The target was an IPExxxVDY family protein from a Flavobacteriales bacterium.

Target sequence: MKKRFILEPVEEDFRVYAINSHAKGYSLCWKINQQFKIDLERVSEAVVQNSVFVRYNYKSNEGQEFNVITNRSKEGYFIPDHKAVNYFLVVNKKHNQKKLLEELKKNSEILFAFELELEKSKYTERFIFNDT

Starting minibinder sequence: SEDDYYLGPPIILNLITKKGRTVYAIAREPKEGPKFILDLYVDDEELFNKVADKTADIFNKIFNKQYRKGKIDKKEMNEEFEKKLLKLLEKVE

Here is the predicted structure of the unmutated complex.
Amino acid sequence: MKKRFILEPVEEDFRVYAINSHAKGYSLCWKINQQFKIDLERVSEAVVQNSVFVRYNYKSNEGQEFNVITNRSKEGYFIPDHKAVNYFLVVNKKHNQKKLLEELKKNSEILFAFELELEKSKYTERFIFNDT
Amino acid sequence: SEDDYYLGPPIILNLITKKGRTVYAIAREPKEGPKFILDLYVDDEELFNKVADKTADIFNKIFNKQYRKGKIDKKEMNEEFEKKLLKLLEKVE
Repeated sequence: MKKRFILEPVEEDFRVYAINSHAKGYSLCWKINQQFKIDLERVSEAVVQNSVFVRYNYKSNEGQEFNVITNRSKEGYFIPDHKAVNYFLVVNKKHNQKKLLEELKKNSEILFAFELELEKSKYTERFIFNDT
Repeated sequence: SEDDYYLGPPIILNLITKKGRTVYAIAREPKEGPKFILDLYVDDEELFNKVADKTADIFNKIFNKQYRKGKIDKKEMNEEFEKKLLKLLEKVE
């Protein structure tokens, strides 16, 4: 029995925004909820190599999903290439990236924010959360 | 020749299951990419039907992970593919 498969890469439809903030995760998420009219709630932590990272999630009725995840734990970093980053905001589906960043920068608890270039990052698979 | 069509050597797995079935997988990277062509051979029809699509899914997930990192390391891919395929074969047999 034999079969040939033609295998092509699947493009991810999400964007990642790096956030530097000294706010606690719940405080940051409360402000983001007001800014974007969403309801981020704490969910199951992301686990990487025995390290546990706090995560907040919201999924709209239209299927747009927001995740906020801490970059630092006691034992390491979620994304070691970006140690100065405190949180990542992960947003799927098409959206206006420039407008999203402009809105984030209005947040007084955010020191700076930028879009992470996923093609240059070694750890992008870590932004794929499976909550089923 | 086929050397003119593909980038470097193929990824090859030649496995014998605990029930003595042969599973042979060859993954080739064509010059017209990004993609892999995976050829799967199994000497048992029932085993083939159970694992063929899952084997392709395993390989494609490994490929996507490396592609997103911006590099293809066929040695790493071969090691991960073998490990995961062996686990699948043990589960279904």

Every structure and outcome described here was computed, and no affinity was measured.

The first round tried K35W in a binder loop, and predicted affinity stayed about the same. The lysine had rested against target E8, and the tryptophan did too. A large aromatic ring found no new partner there, so the starting design remained the baseline.

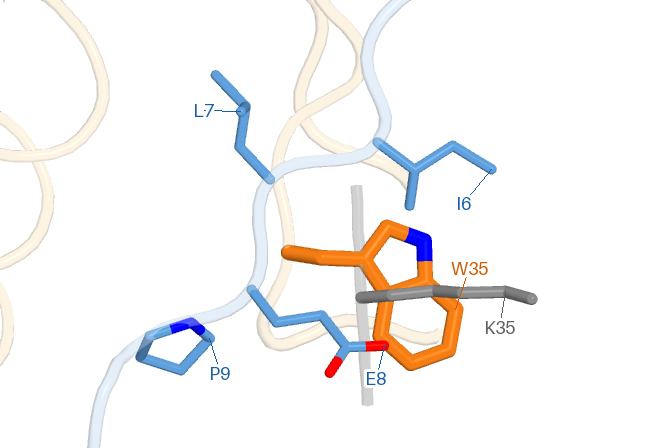
K35W beside target I6, L7, E8 and P9, with the old side chain in gray, the new one in orange and the target in blue. Dashes in these pictures mark polar contacts in a single prediction; the discussion ignores those that don't recur across predictions.

Round two made F59W in the binder's first helix, with no real effect on predicted affinity. Both rings packed against target L7. The site apparently had room for the larger one but offered no reward for it, and the change was set aside.

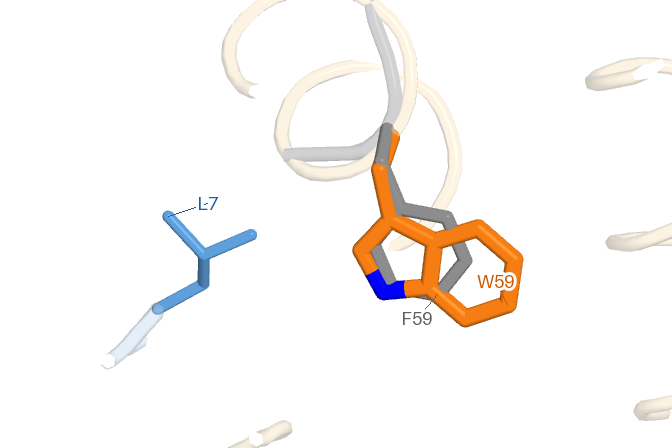
F59W next to target L7.

With V42I/N60Q, the binder was about as likely to bind as the baseline, by the model. Position 42, in the binder's third strand, kept its backbone hydrogen bond to target M1, a bond that needs no particular side chain. On the first helix, Q60 still hydrogen-bonded to the backbone of target E8 but gave up the asparagine's packing on L7, while binder N64 moved from target P9 to V10. Neither change was kept.

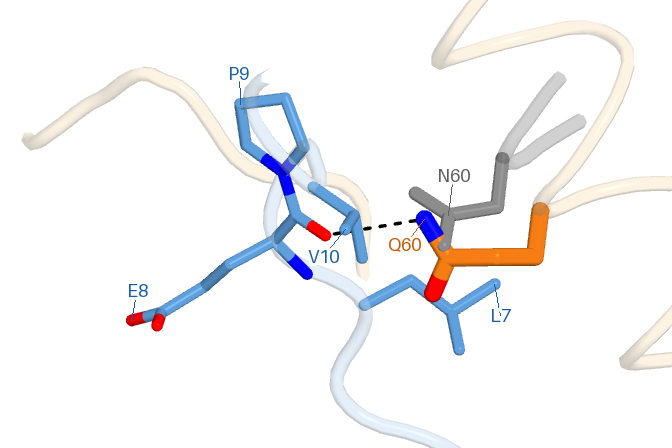
N60Q with target L7, E8, P9 and V10.

D39E/L40F/R68S came next, and predicted affinity held steady. In the third strand, E39 still touched target R4 but lost the salt bridge, and F40 preserved the backbone bond to target K3. On the first helix, S68 lost the arginine's salt bridge to target E12, and elsewhere binder Y41 left target K2. Neither salt bridge seemed essential in this setting, and the baseline stood.

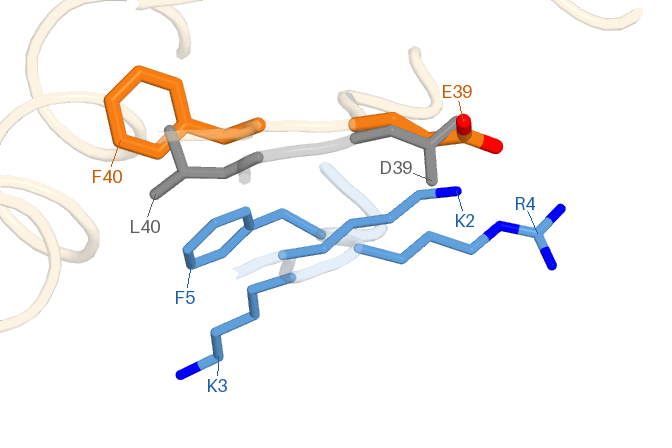
L40F and D39E opposite target K2, K3, R4 and F5.

Round five introduced K91E in the binder's second helix, and predicted affinity rose. Neither side chain had a steady contact with the target, so the contacts did not explain the gain. This design became the baseline, and in it binder R68 lay against target I128.

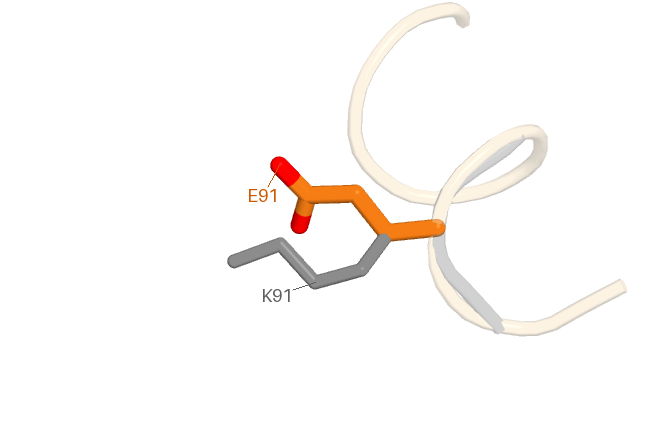
K91E, with no target residue near enough to be drawn.

L38I/A52V/R68K was predicted to weaken binding. In the third strand, L38 had packed on target F5 and L7, whereas I38 kept its backbone bond to F5 but packed only on L7. On the first helix, V52 reached target K3 and F5, and K68 traded target I128 for a salt bridge with E12. Isoleucine's branching near the backbone may have suited the site less well, though three simultaneous changes left the cause open. All were dropped.

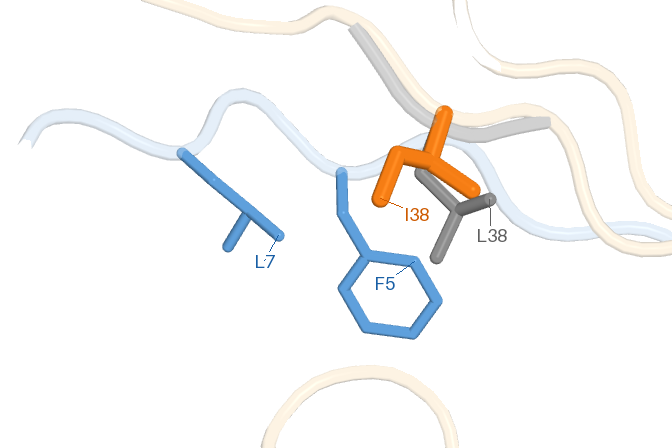
L38I beside target F5 and L7.

Under K35L/I37D/F48L, the binder was far less likely to bind, by the model. In the baseline, K35 had touched target E8, I37 had lain along target R4, and F48 on the first helix had covered target M1, K2 and K3. The variant could not be placed with confidence, so its new contacts were unknown, and it was discarded.

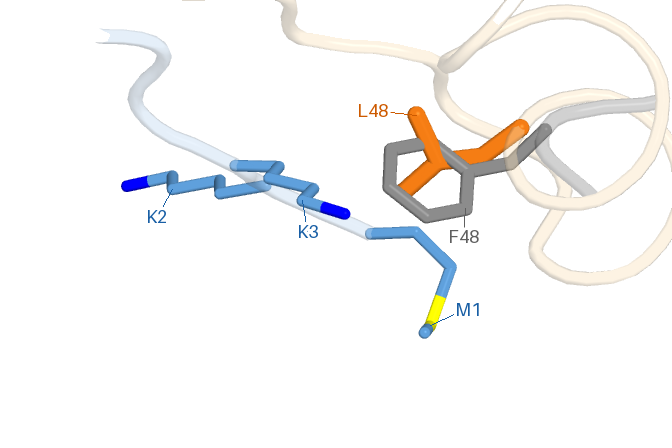
F48L near target M1, K2 and K3, with the variant superimposed on the earlier design's pose.

Round eight combined I37M/D39A/F48L, and predicted affinity fell sharply. L48 still reached the same three target residues, but M37 left target R4 and only grazed F5, while A39 lost the salt bridge to R4. Binder D53 also lost its salt bridge to target K3. Weaker support for these basic residues was a plausible cause. Still, this round and the previous one both replaced I37 and F48, so neither position could be singled out. The baseline was retained.

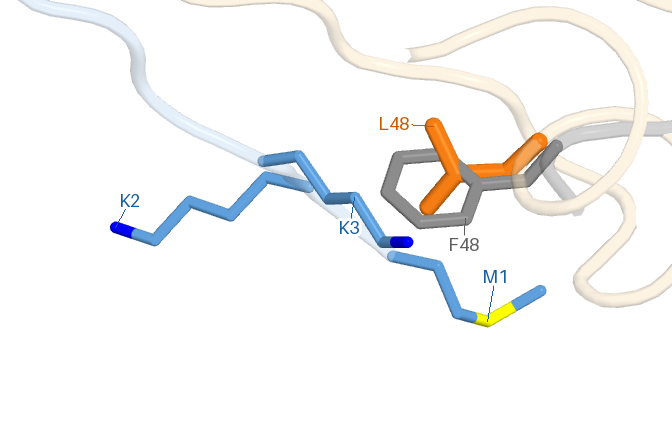
F48L against target M1, K2 and K3.

For D39E/Y67R, predicted affinity was lower. E39 again touched target R4 without a salt bridge. On the first helix, R67 stayed against target P9, while binder R68 lost target I128. Since D39E had been tolerated in round four, suspicion leaned toward the loss of the tyrosine, whose flat ring is a natural partner for proline. The pair was not adopted.

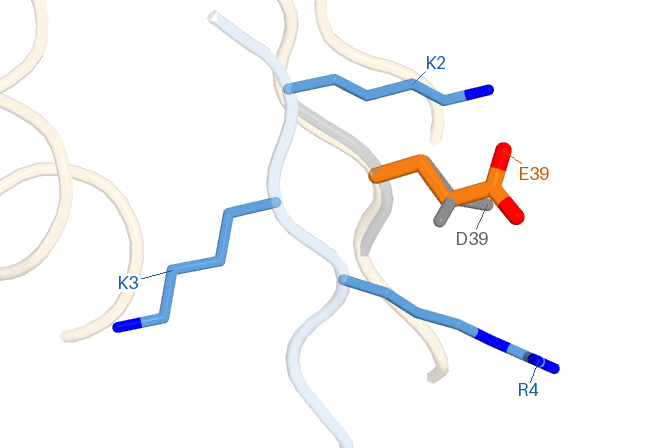
D39E facing target K2, K3 and R4.

Y41R/R68I made the binder less likely to bind, by the model. In the third strand, R41 packed on target K2 as the tyrosine had, but brought like charges together. I68 moved from target I128 to E125, and binder K61 and K65 picked up contacts near the target's C-terminus. Repulsion at K2 may have outweighed those additions, and the baseline stayed.

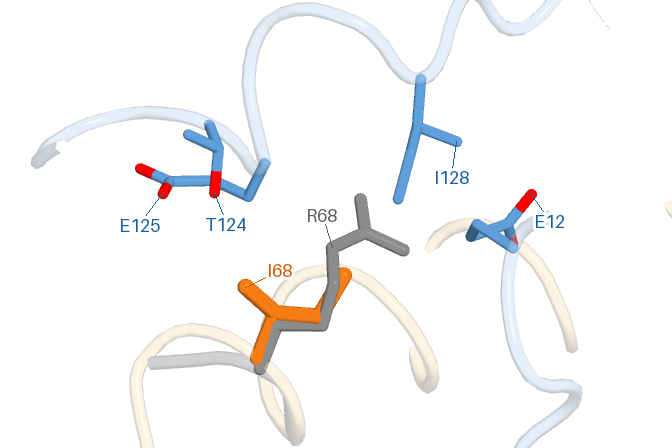
R68I among target E12, T124, E125 and I128.

In round eleven, K35L/L40T lowered predicted affinity. The binder shifted, with L35 leaving target E8 to pack on P9 and form a backbone bond with L7. T40 kept its backbone bond to target K3, but binder P34, L38 and N60 lost their packing on target P9, F5 and L7, respectively. The strand pairing thus survived while the nonpolar packing around it thinned, which might explain the result. Both changes were left behind.

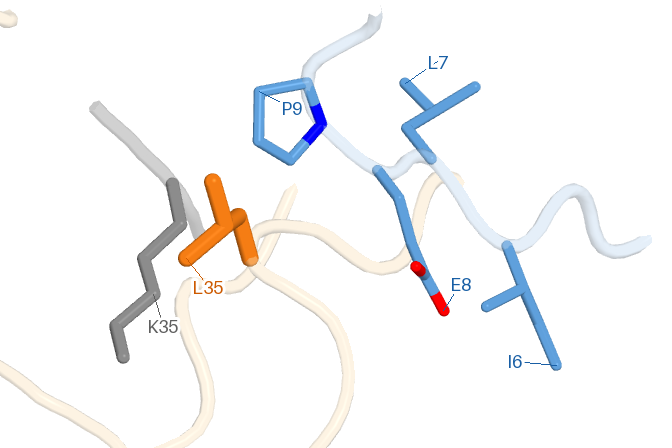
K35L with target I6, L7, E8 and P9.

V42T/F48Y was predicted to weaken binding. T42 held the backbone bond to target M1, while Y48 covered target M1 and K3 but no longer K2. Binder R68 also slipped off target I128. Each change added a hydroxyl near the target's N-terminal methionine, where nonpolar groups may fit better, and neither was carried forward.

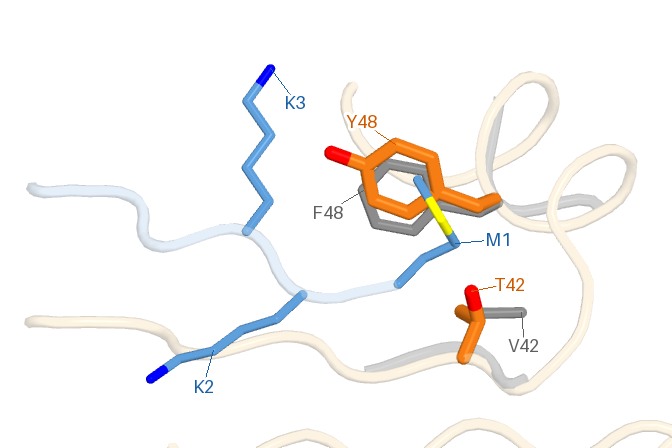
F48Y and V42T around target M1, K2 and K3.

With K35T/Y67K, predicted affinity fell. T35 kept target E8 and added I6, but K67 scarcely reached target P9, and binder L38 lost target L7. As in round nine, a flexible, charged chain had replaced the ring at binder position 67, which again suggested that the ring mattered. The baseline did not move.

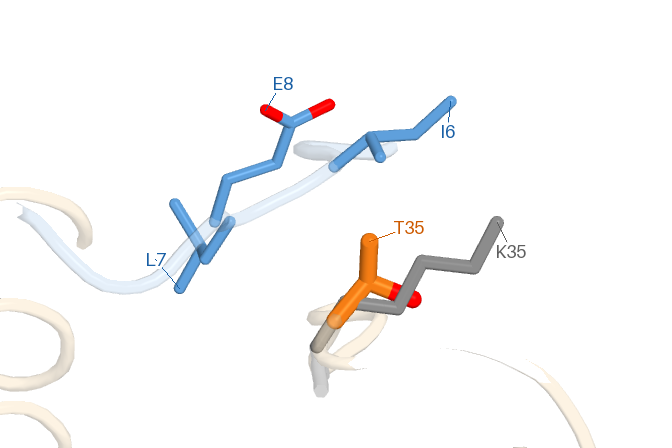
K35T beside target I6, L7 and E8.

Round fourteen paired R68L/K84L, and predicted affinity rose steeply. L68 packed on target E125 as well as I128. On the second helix, K84 had made no steady contact, whereas L84 lay against target N130 and T132. Binder K54, I58 and K61 also gained contacts, with target T132, N130 and I128, respectively. The two helices now engaged the target's C-terminal tail, perhaps because leucine gave it a nonpolar surface to settle on. Both changes entered the baseline.

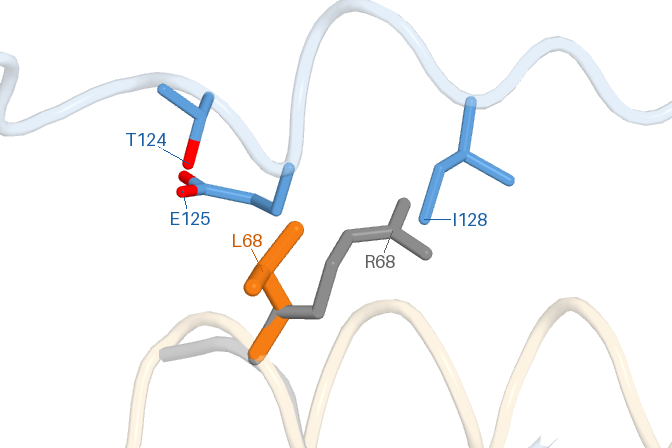
R68L with target T124, E125 and I128.

N60Q/F63L/L68R was predicted to strengthen binding. All three lay on the first helix. Q60 traded packing on target L7 for a hydrogen bond to the backbone of E8, while L63 took up L7 alongside its existing partners E8 and P9. The restored R68 formed a salt bridge with target E11, hydrogen-bonded to T124 and packed on F14, T124 and E125, a site suited to a long chain with a charged tip. Binder K54 and K65 lost some contacts with the tail. The credit could not be divided, and all three changes joined the baseline.

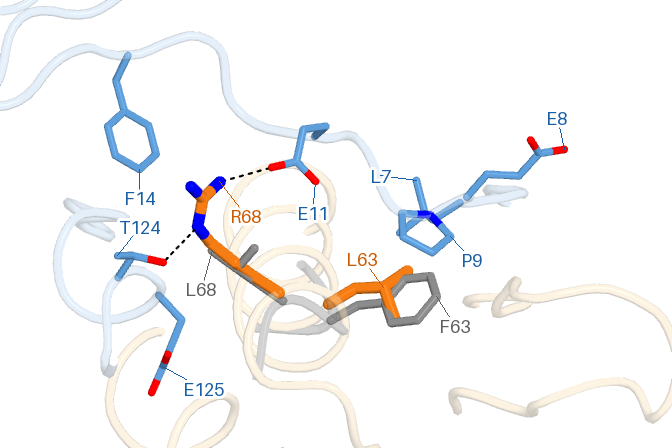
L68R and F63L with target L7, E8, P9, E11, F14, T124 and E125.

The single change N64Q, on the same helix, left predicted affinity far lower. N64 had hydrogen-bonded both to the backbone of target V10 and to E12. Q64 kept the V10 bond and touched P9 but lost E12, which paired with binder R68 instead. Binder I58 and K61 also lost their hold on target N130 and F129. One extra methylene apparently disturbed a network reaching as far as the tail, so the asparagine stayed.

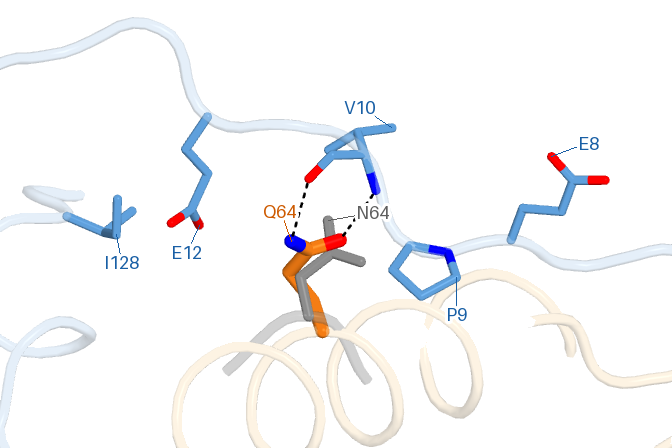
N64Q near target E8, P9, V10, E12 and I128.

After A52L/Y67F/R68Y, predicted affinity was essentially unchanged. L52 reached target K3 and F5, although binder D53 lost its salt bridge to K3. F67 still packed on target P9, suggesting that the ring mattered more than the hydroxyl. Y68 gave up the salt bridge to target E11 but hydrogen-bonded to the backbone of E12 and packed on E12, T124, E125 and I128. Gains and losses may have balanced, and the baseline was kept.

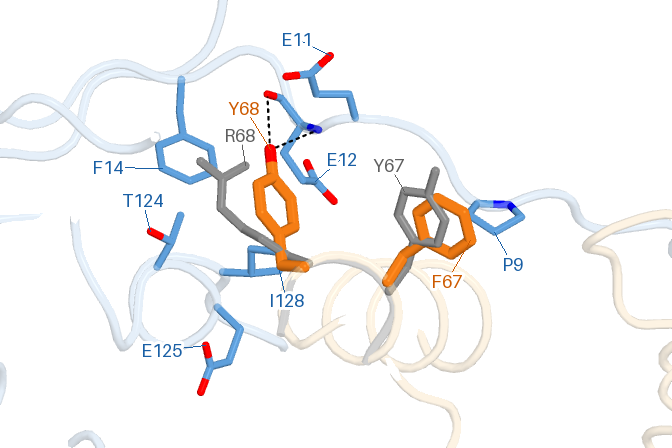
R68Y and Y67F with target P9, E11, E12, F14, T124, E125 and I128.

P30I/L63F was predicted to weaken binding greatly. Binder loop position 30 had no steady target contact before or after, and F63 touched the same target L7, E8 and P9 as the leucine. Binder K35 gained a salt bridge to target E8, while binder R68 lost target F14. These contacts did little to explain so large a drop, which might have reflected the loss of a loop-stiffening proline or the bulkier ring. The pair was rejected.

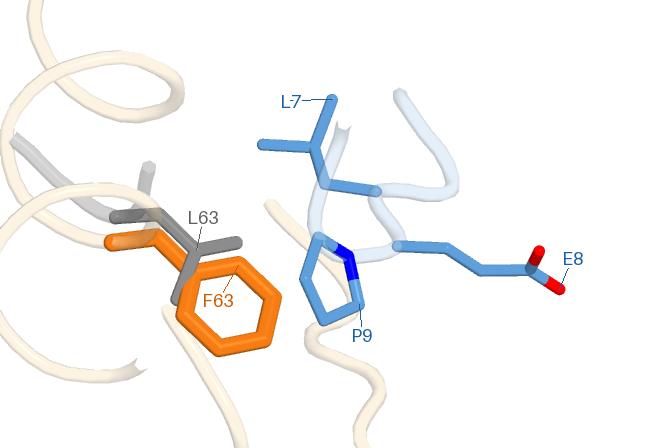
L63F against target L7, E8 and P9.

With I58L/R68L/L84E, the binder was much less likely to bind, by the model. On the first helix, L58 lost the backbone hydrogen bond to target N130, and L68 kept target F14 and E125 but none of the arginine's polar contacts. E84 only brushed target N130, and binder K61 and L88 lost target F129 and T132. Because R68L had also featured in the large gain of round fourteen, the loosened tail seemed the likelier cause. None of these changes was kept.

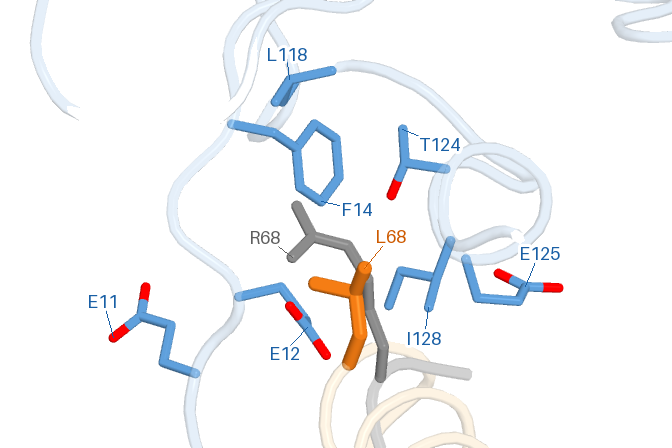
R68L with target E11, E12, F14, L118, T124, E125 and I128.

The best design overall was the one from round fifteen. It differed from the start by N60Q/F63L/K84L/K91E, with arginine back at position 68. Its interface was confidently modelled, and its predicted affinity was far higher than the starting design's.

Final sequence: SEDDYYLGPPIILNLITKKGRTVYAIAREPKEGPKFILDLYVDDEELFNKVADKTADIFQKILNKQYRKGKIDKKEMNEEFEKLLLKLLEEVE

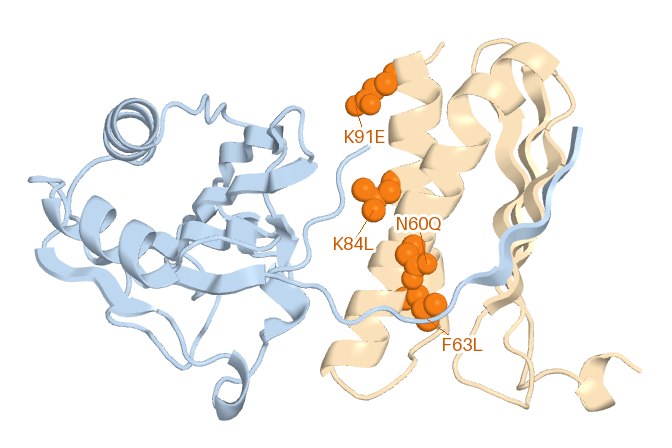
The final complex, with the target in pale blue, the binder in pale orange and the side chains that differ from the start as orange spheres.

Taken together, the predictions favored a binder that held both ends of this target. At the N-terminus, binder F36, L38, L40 and V42 paired through their backbones with target L7, F5, K3 and M1. The preferred designs supported that pairing with nonpolar side chains at binder I37, L38 and F48, and with acidic D39 and D53 facing target R4 and K3. Along the first helix, they had leucine at 63, an aromatic ring at 67 against target P9, and the short amide of N64 bridging target V10 and E12, the best-isolated side-chain preference. Binder position 68 accepted arginine or tyrosine, each combining packing with polar bonds. At the target's C-terminal tail, the predictions favored binder I58, K61, L84 and L88, together with E91, which in the final design hydrogen-bonded to target T132.

The model disfavored lengthening binder N64. Less certainly, since these changes came in groups, it also disfavored a positive charge opposite target K2, hydroxyls near target M1, and charged residues at binder positions 67 or 84, as well as replacing binder I37 with F48, or P30 with L63, in the same design. Extra bulk at binder positions 35 and 59 brought no predicted benefit.